Researcher: The target is a ketosteroid isomerase-like protein from Solirubrobacter: MARPDYYGNPAGLTEEIETVRALYDAFERRDVDAMLAAISDDCELFLEGTARLAGRSEPYRGHAGLREYLADVERLWEELVLHATDYRAVPGSVIVMGHITGRREGLDVRRASVWTWKVTAGRATSVKAADLGDMA

The starting binder is an antibody Fv: VH: QVQLVQSGAEVKKPGASVKVSCKASGYPINIHVDNWVRQAPGQGLEWMGWIATLIDAINYAQKVQGRVTMTADTSTSTAYMDLRSLRSDDTAVYYCARIVFMRDGPIMSVWGQGTTVTVSS VL: DIVMTQTPLSLSVTPGQPASISCKSSQSLVDSIGNTYLYWYLQKPGQPPQLLIYKVSNRASGVPDRFSGSGSGTDFTLKISRVEAEDVGIYYCMQDLQAPITFGQGTKVEIK

The two are predicted to dock like this:
């Protein structure tokens, strides 16, 4: 019997979820090689918060884009931590609920966030971050 | 606060099609999954499928696979459920129900008022 | 498919008395991260379902504290500490760990 299409975190979507979890872990460690291994060559990174602060109008793309993103994070943020706390998956996609904490220009930031990931063959092909507002 | 308002009641003959709309109003929520759930007279709740336009994903219940199409128009904040080749056992109240990704996580917390579809010869 | 089984299917309760509804799933509702995807809904006469409890034990906004949820794994319970007239309706448990999203058969609660 073919794997049913799911909304949730069933055993049949473990690869998608583990790919995305590994990316959050690697980001926390700033392990660039681990992140590059987990994204596709043409992965689109719609990380608009940091992109806007960097003056970019286009998404970061592929391996070069990831390196640019990480350089922008280092330059623009005194601290940036992504807290992925809830995962919901369907075949090929993962929705992550959580928040960010950070510090920029001497001010603390706490923002609720959702990330939507597309995953194919164990590699992320896109991520879009959405800001859900301030956290107390 | 988001409210879901559905199109009005429909009476159909077997073999016809019905298209139910579900329009979101109030404060918009950027991230959601729209579910369709039906309830035959005197019966429980039966999930028909969902559409999540944010991730370009659709999932249909096996019982209606091949007869149903779910779409969404993000510019009008309206979801649609089109059920074809209607049978008498499709007589039910059809609900749209939204999973909302809020600070408390993904929760199916917003329901439309329901649309009665009666299929009779 | 995950089968959700409720007991009892009907309850007749004296006002002010407690009520308890059981829901059993055919497989664990716990995901690989530790979240448990069990929900309770109330459908009052002539109304759509409304959320009471999410993720086993969390009351939705505006839900009175006389409603409580508990359980783990495959066995779950909704309790109403003192049933009031506005609590009449059909109670459904629901899982959304995986599609198809499934509901219990419903428990009709009436005042006697």
């Amino acid at each position: 019997m073919a794997r049913p299409d799911y909304y949730g975190n069933p055993a049949g979507l473990t690869e998608e979820i583990e790919t995305v979890r590994a990316l959050y872990d690697a980001f926390e460690r700033r392990d660039v090689d681990a992140m590059l291994a987990a994204i596709s060559d043409d992965c689109e990174l719609f990380l608009e918060g940091t992109a806007r602060l960097a003056g970019r109008s286009e998404p970061y793309r592929g391996h070069a884009g990831l390196r640019e993103y990480l350089a922008d994070v280092e330059r623009l943020w005194e601290e940036l931590v992504l807290h992925a706390t809830d995962y919901r998956a369907v075949p090929g996609s993962v929705i992550v609920m959580g928040h960010i904490t950070g510090r920029r220009e001497g001010l603390d930031v706490r923002r609720a966030s959702v990330w939507t990931w597309k995953v194919t063959a164990g590699r992320a092909t896109s991520v879009k971050a959405a800001d859900l507002g301030d956290m107390a | 606060q988001v409210q879901l308002v559905q199109s009005g009641a429909e009476v159909k003959k077997p073999g016809a099609s019905v298209k139910v709309s579900c329009k979101a109003s109030g404060y918009p929520i950027n991230i959601h999954v729209d579910n369709w759930v039906r309830q035959a007279p005197g019966q429980g709740l039966e999930w028909m499928g969902w559409i999540a336009t944010l991730i370009d994903a659709i999932n249909y219940a096996q019982k209606v696979q091949g007869r149903v199409t779910m779409t969404a128009d993000t510019s009008t904040s309206t979801a649609y459920m089109d059920l074809r080749s209607l049978r008498s056992d499709d007589t039910a109240v059809y609900y749209c129900a939204r999973i909302v990704f809020m600070r408390d996580g993904p929760i199916m917390s917003v329901w439309g008022q329901g649309t009665t579809v009666t299929v009779s010869s | 498919d995950i089968v959700m089984t409720q007991t009892p299917l009907s309850l007749s309760v004296t006002p002010g008395q407690p009520a308890s509804i059981s829901c059993k799933s055919s497989q664990s509702l716990v995901d690989s991260i530790g979240n448990t995807y069990l929900y309770w809904y109330l459908q009052k006469p002539g109304q759509p379902p409304q959320l009471l409890i999410y993720k086993v034990s969390n009351r939705a906004s505006g839900v009175p504290d006389r409603f409580s949820g508990s359980g783990s794994g495959t066995d779950f319970t909704l309790k109403i500490s003192r049933v009031e007239a506005e609590d009449v309706g059909i109670y459904y448990c629901m899982q959304d760990l995986q599609a198809p999203i499934t509901f219990g058969q419903g428990t009709k609660v009436e005042i006697k």

Where does it sit?

Modeller: Mostly across the target's strands. H: and L: mark the heavy and light chains, each numbered sequentially, and unprefixed residues are the target's. The heavy chain covers hydrophobic V90, I95, M97 and V114, while the light chain meets charged D86 and R88, loop residue N9 and helical R21. All structures and effects discussed here are a model's predictions, plausible but untested by experiment.

Researcher: What does H:F101R/H:R103V/L:Y37E do?

Modeller: The predicted effect is negative, so the start remains the baseline. There, H:F101 rests on I95 and M97, H:R103 touches M135, and L:Y37 lies against R88 while hydrogen-bonding to N9. The variant cannot be placed reliably, but trading two aromatic rings for charges may be costly.

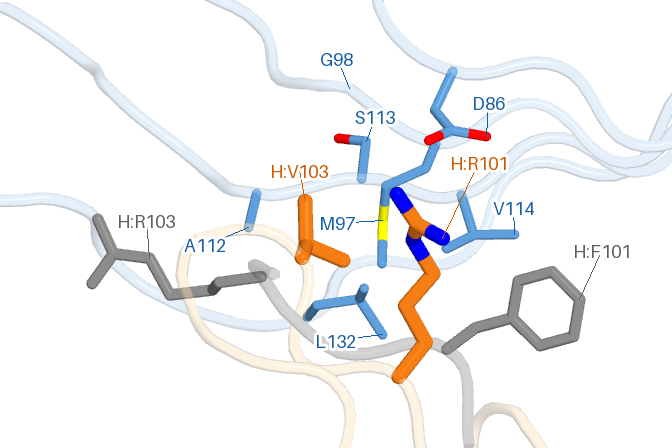
H:F101R and H:R103V overlaid on the earlier pose near M97 and V114, with old side chains gray, new ones orange and target residues blue. The close-ups each come from a single predicted structure, whose polar contacts are dashed; the text follows the consensus of the predictions, so the two can differ.

Researcher: And L:D31S/L:I33M, in CDR-L1?

Modeller: That is computed to be strongly favorable and becomes the baseline. Serine keeps contact with N9 without the hydrogen bond. Methionine retains R21 and Y87 and extends to hydrophobic L13 and I17. Elsewhere, L:N35 gains a hydrogen bond to D86, and the H:R103 backbone gains one to T85. Either mutation could be responsible.

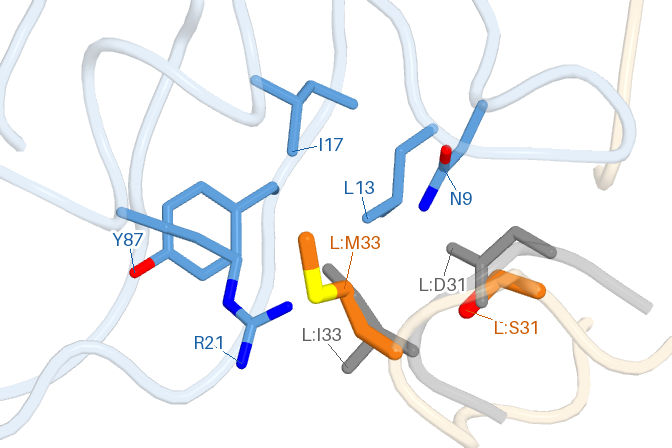
L:I33M and L:D31S with N9, L13, I17, R21 and Y87.

Researcher: How does H:A57N/L:M33W compare?

Modeller: It is disfavored by the calculation. Asparagine makes fuller contact with V90 than alanine does. Tryptophan keeps I17 and Y87 but exchanges L13 and R21 for N9 and D86. H:W50 also leaves V90, and H:R103 loses its bond to T85, suggesting disturbance beyond the mutated sites.

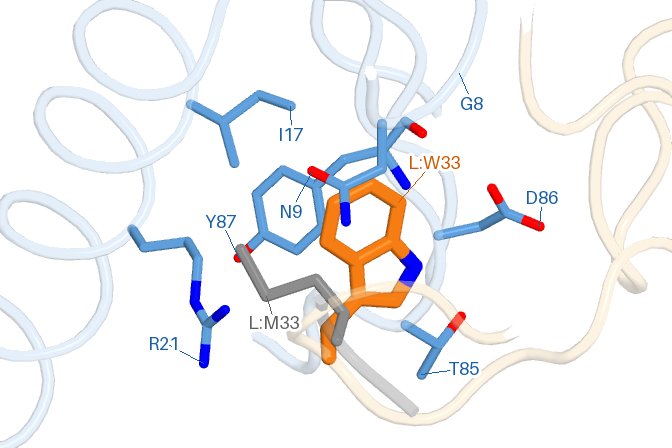
L:M33W with N9, I17, R21, D86 and Y87.

Researcher: What about H:M102I/H:R103E/L:M33I?

Modeller: The predicted effect is strongly negative. H:102 stays peripheral, glutamate trades the T85 bond for a salt bridge with R110, and L:I33 falls short of L13 and I17. The binder shifts, giving H:F101 new contacts but pulling H:I31 off V114 and H:I55 off V90. The lost hydrophobic packing may outweigh the gains.

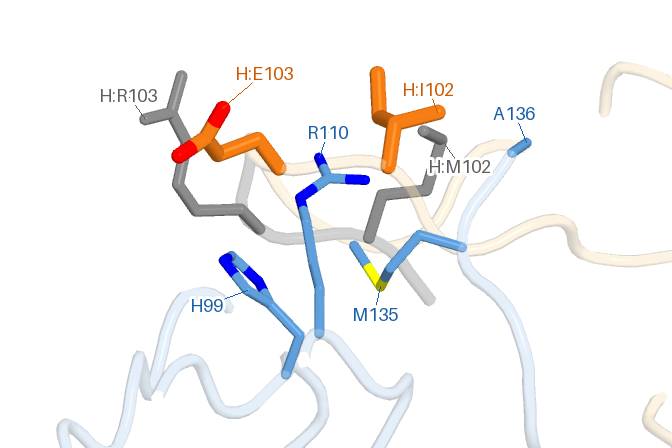
H:R103E and H:M102I near H99, R110 and M135, with the old binder overlaid on the new pose.

Researcher: What happens with L:Y37Q/L:D96Y?

Modeller: This design is predicted to be very damaging. In the baseline, L:Y37 hydrogen-bonds to D86 and lies against R88, which forms a salt bridge with L:D96. No dependable pose emerges, possibly because R88 loses both its neighboring ring and its countercharge.

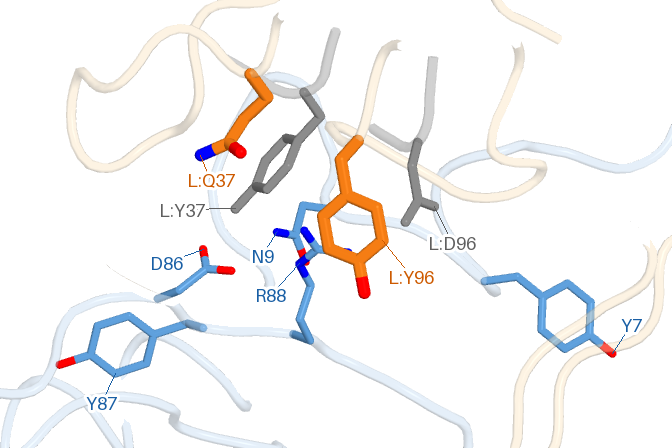
L:D96Y and L:Y37Q with Y7, D86 and R88.

Researcher: And H:I31L/H:I55F/L:Y37T?

Modeller: The calculation heavily disfavors it and leaves its placement uncertain. H:I31 normally covers V114 and A130, and H:I55 sits among V90, S93 and I95. Their replacements stay hydrophobic but change shape, while threonine is probably too short to reach D86 and R88 as tyrosine does.

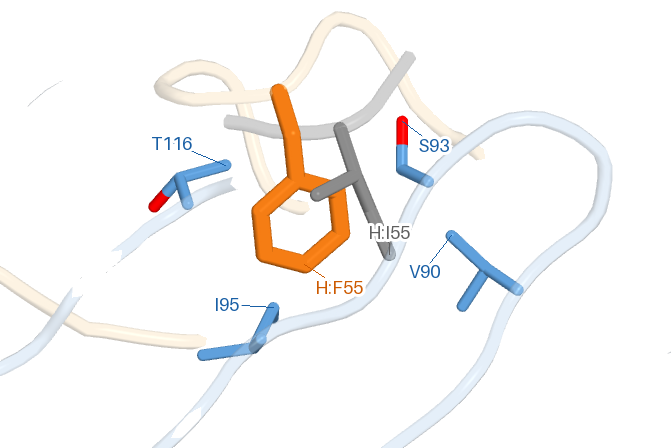
H:I55F with V90, S93, I95 and T116.

Researcher: What of H:F101K/H:P106E, in CDR-H3?

Modeller: It is computed to be highly unfavorable. The baseline phenylalanine nestles among Y7, I95, M97 and V114, and the proline leans on R88 and M97. The new contacts are unresolved, but burying charges against this largely nonpolar patch would likely be expensive.

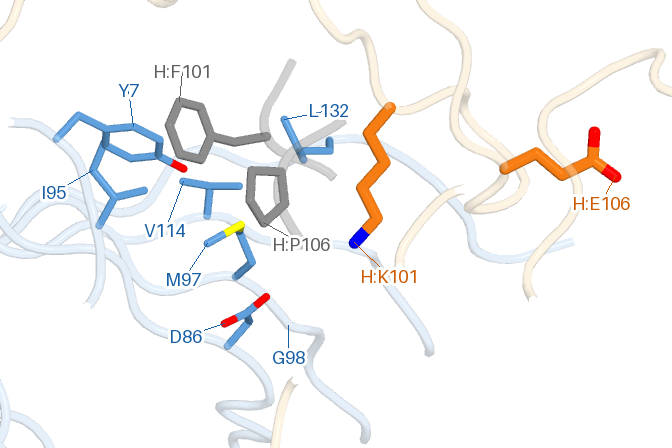
H:F101K and H:P106E overlaid on the earlier pose near Y7, I95, M97 and V114.

Researcher: How does H:I31W/H:F101Q fare?

Modeller: Its predicted effect is sharply negative, with no trustworthy pose. Both original residues touch V114. Tryptophan may crowd that spot, and polar glutamine, though uncharged, is probably a poor substitute for a ring against I95 and M97.

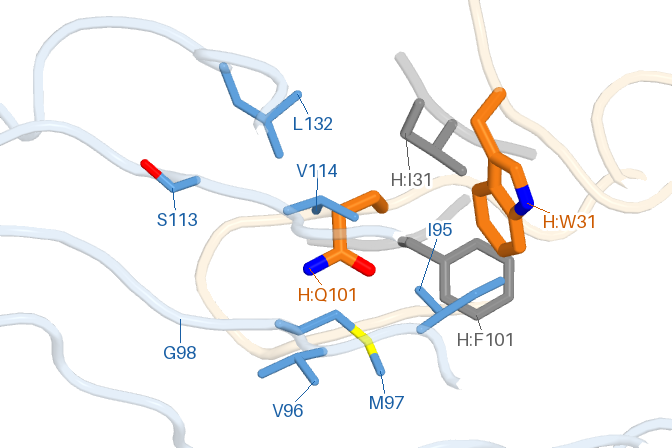
H:F101Q and H:I31W overlaid on the earlier pose near I95, M97 and V114.

Researcher: And H:G105M/L:M33L/L:Y37E?

Modeller: That is strongly disfavored by the calculation, and the binder finds no clear placement. H:G105 only grazes D86 and M97, yet may lack room for a side chain. Leucine may not match methionine's reach toward L13 and I17, and glutamate would put a negative charge beside D86, tyrosine's hydrogen-bond partner.

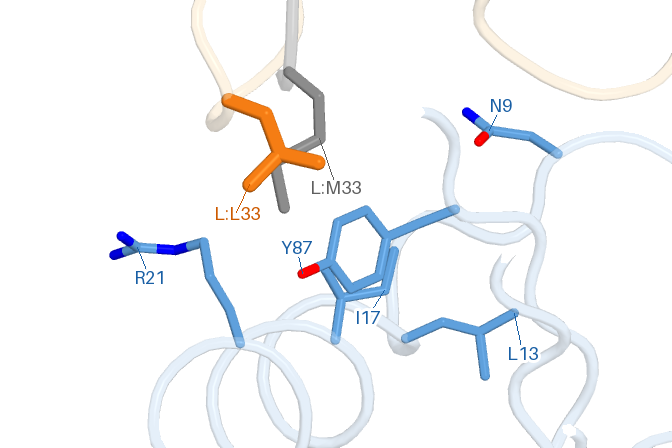
L:M33L with L13, I17, R21 and Y87.

Researcher: What does H:W50M/L:M33D/L:N35Y give?

Modeller: A design computed to be very unfavorable. It removes the tryptophan lying on Y7 and V90, puts an acid in methionine's largely hydrophobic site, and replaces the asparagine that hydrogen-bonds to D86 and the T85 backbone. Any of these could matter, and there is no reliable structure to distinguish them.

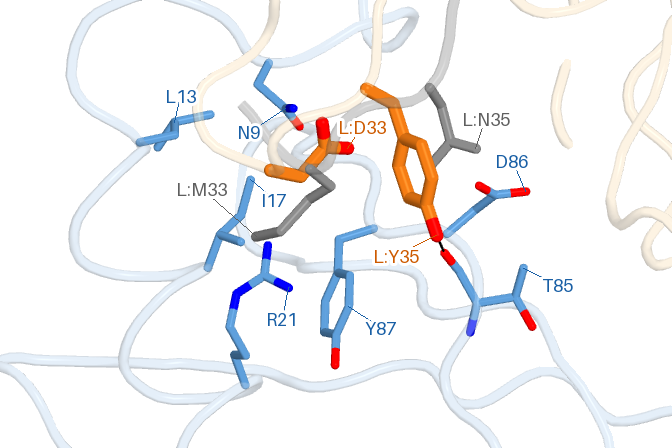
L:M33D and L:N35Y with I17, R21, T85, D86 and Y87.

Researcher: How about H:I31V/L:S32D?

Modeller: It is predicted to be tolerated, with no clear gain, so the baseline stays. Valine keeps V114 but loses A130. Aspartate gives up serine's contacts with G12 and L13 and merely brushes N9. L:M33 also leaves I17, while L:A99 picks up Y7. These edge contacts appear fairly adaptable.

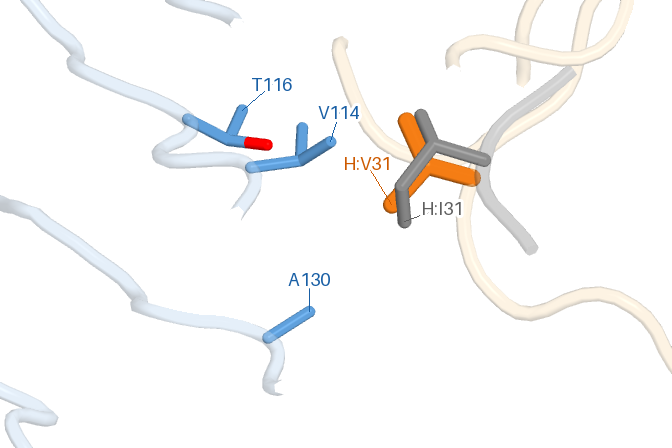
H:I31V with V114, T116 and A130.

Researcher: And H:W50R/H:I58V/H:R103P?

Modeller: The predicted effect is about neutral, and the mutations are not kept. Arginine at H:50 retains Y7 but not V90, and H:58 remains marginal. Proline loses the T85 bond and the H99 contact, keeps G98 and M135, and adds A112. Neither H:W50 nor H:R103 seems indispensable.

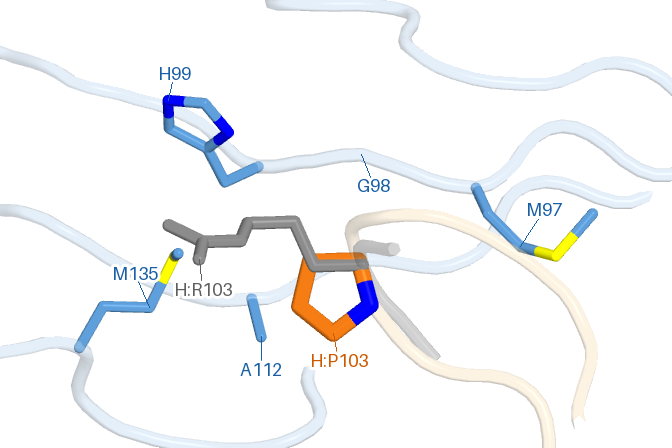
H:R103P with G98, H99, A112 and M135.

Researcher: What about H:L54F/H:R103E/L:M33I?

Modeller: This is predicted to be advantageous and becomes the baseline. Where leucine only skims T116, phenylalanine lies against both T116 and I95, although H:I55 loses I95. Glutamate gives up the T85 bond but forms a salt bridge with R110 and a backbone-to-backbone hydrogen bond with G98. L:I33 loses L13 and I17 and touches R21, D86 and Y87.

The latter two mutations also occur in the strongly disfavored design with H:M102I. The difference therefore points to adding H:F54, keeping H:M102, or both.

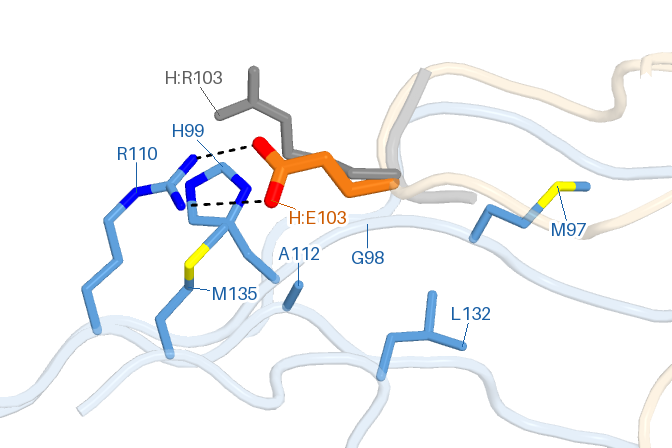
H:R103E with G98, H99, R110 and A112.

Researcher: How does H:I31L/H:P106D/L:I33N compare with that?

Modeller: It is computed to be far less favorable, with no settled pose. Leucine reshapes the residue touching V114, and asparagine replaces a nonpolar contact with R21 and Y87. Aspartate removes the proline ring from R88 and M97 and might be repelled by nearby D86.

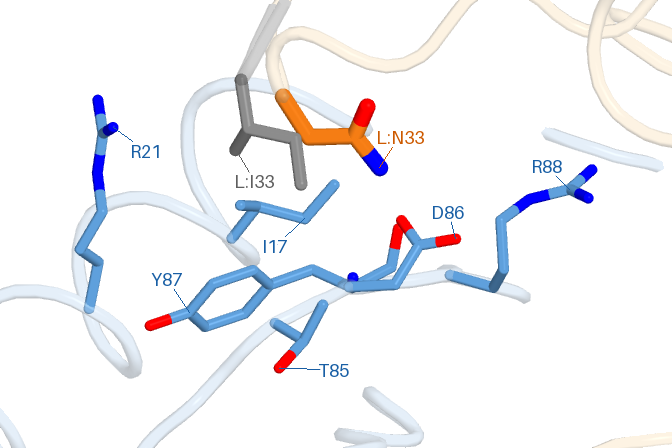
L:I33N overlaid on the earlier pose near R21, D86 and Y87.

Researcher: And H:I55L/L:D96M?

Modeller: The calculation strongly disfavors it. Leucine keeps V90 and adds I95. Methionine preserves the backbone hydrogen bond to R88, but loses aspartate's salt bridge with that residue and its hydrogen bond to Y7. Those polar losses are the likelier cause, although neither mutation appears alone.

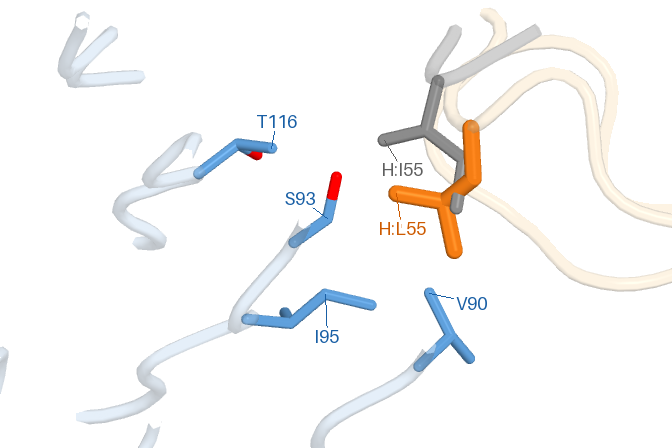
H:I55L with V90, S93, I95 and T116.

Researcher: What happens with L:I33R/L:Y37N/L:Q98Y?

Modeller: The predicted effect is large and negative. Arginine keeps Y87 but brings its positive charge close to R21, which probably repels it. Asparagine scarcely reaches D86, losing tyrosine's hydrogen bond and its R88 contact, while L:98 stays peripheral. The binder also moves, and H:F54 and H:F101 both leave I95.

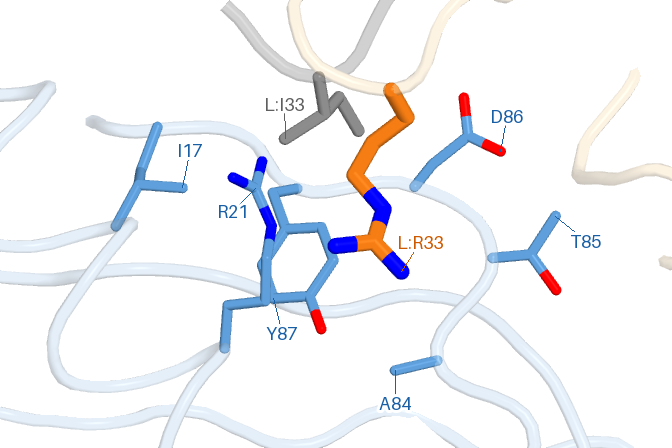
L:I33R with I17, R21, D86 and Y87.

Researcher: And H:P106Y/L:Y37D/L:D96M?

Modeller: That is predicted to be severely damaging, and no credible pose results. All three original residues touch R88. Tyrosine may overfill proline's space, aspartate at L:37 would face acidic D86, and methionine cannot supply the salt bridge.

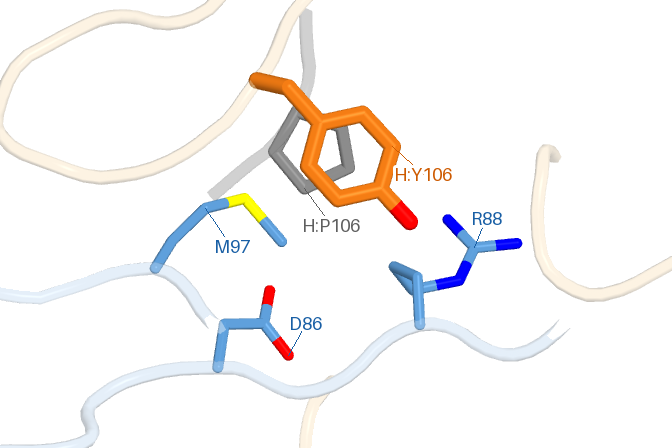
H:P106Y overlaid on the earlier pose near D86, R88 and M97.

Researcher: Which design comes out best overall?

Modeller: The one carrying H:L54F/H:R103E/L:D31S, with L:33 back at its starting isoleucine. It is computed to be far more favorable than the start, and its interface is confidently predicted. Its sequence is: VH: QVQLVQSGAEVKKPGASVKVSCKASGYPINIHVDNWVRQAPGQGLEWMGWIATFIDAINYAQKVQGRVTMTADTSTSTAYMDLRSLRSDDTAVYYCARIVFMEDGPIMSVWGQGTTVTVSS VL: DIVMTQTPLSLSVTPGQPASISCKSSQSLVSSIGNTYLYWYLQKPGQPPQLLIYKVSNRASGVPDRFSGSGSGTDFTLKISRVEAEDVGIYYCMQDLQAPITFGQGTKVEIK

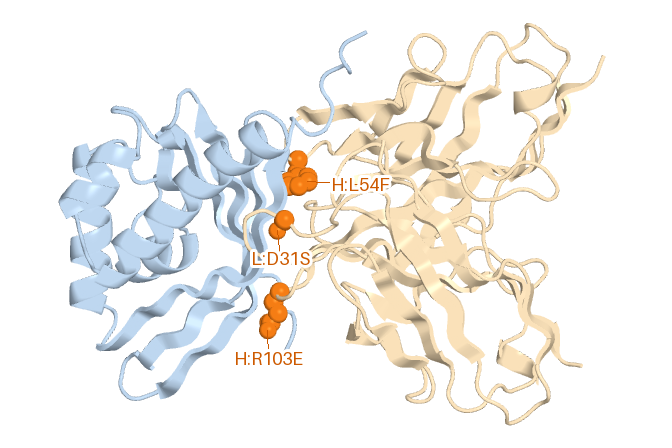
The whole final complex, with the target pale blue, the binder pale orange and side chains that differ from the start as orange spheres.

Researcher: So what does this target want from a binder?

Modeller: The predictions favor hydrophobic cover on the strands: aromatic H:F101 on I95 and M97, H:F54 on I95 and T116, and aliphatic side chains at H:31 and H:55 for V114 and V90. Beside that patch, they favor matched polar partners, with L:D96 pairing with R88, and L:N35, L:Y37 and L:K55 engaging D86. Compact H:P106 lies against both R88 and M97.

The favored designs also have serine at L:31 and isoleucine or methionine at L:33. H:103 is more permissive, with glutamate offering a salt bridge to R110.

Because the mutations come in groups, each preference is an inference. Still, the predictions argue against polar or charged replacements for H:F101, acidic or bulky ones for H:P106, charge at L:33, and giving up L:Y37 or L:D96.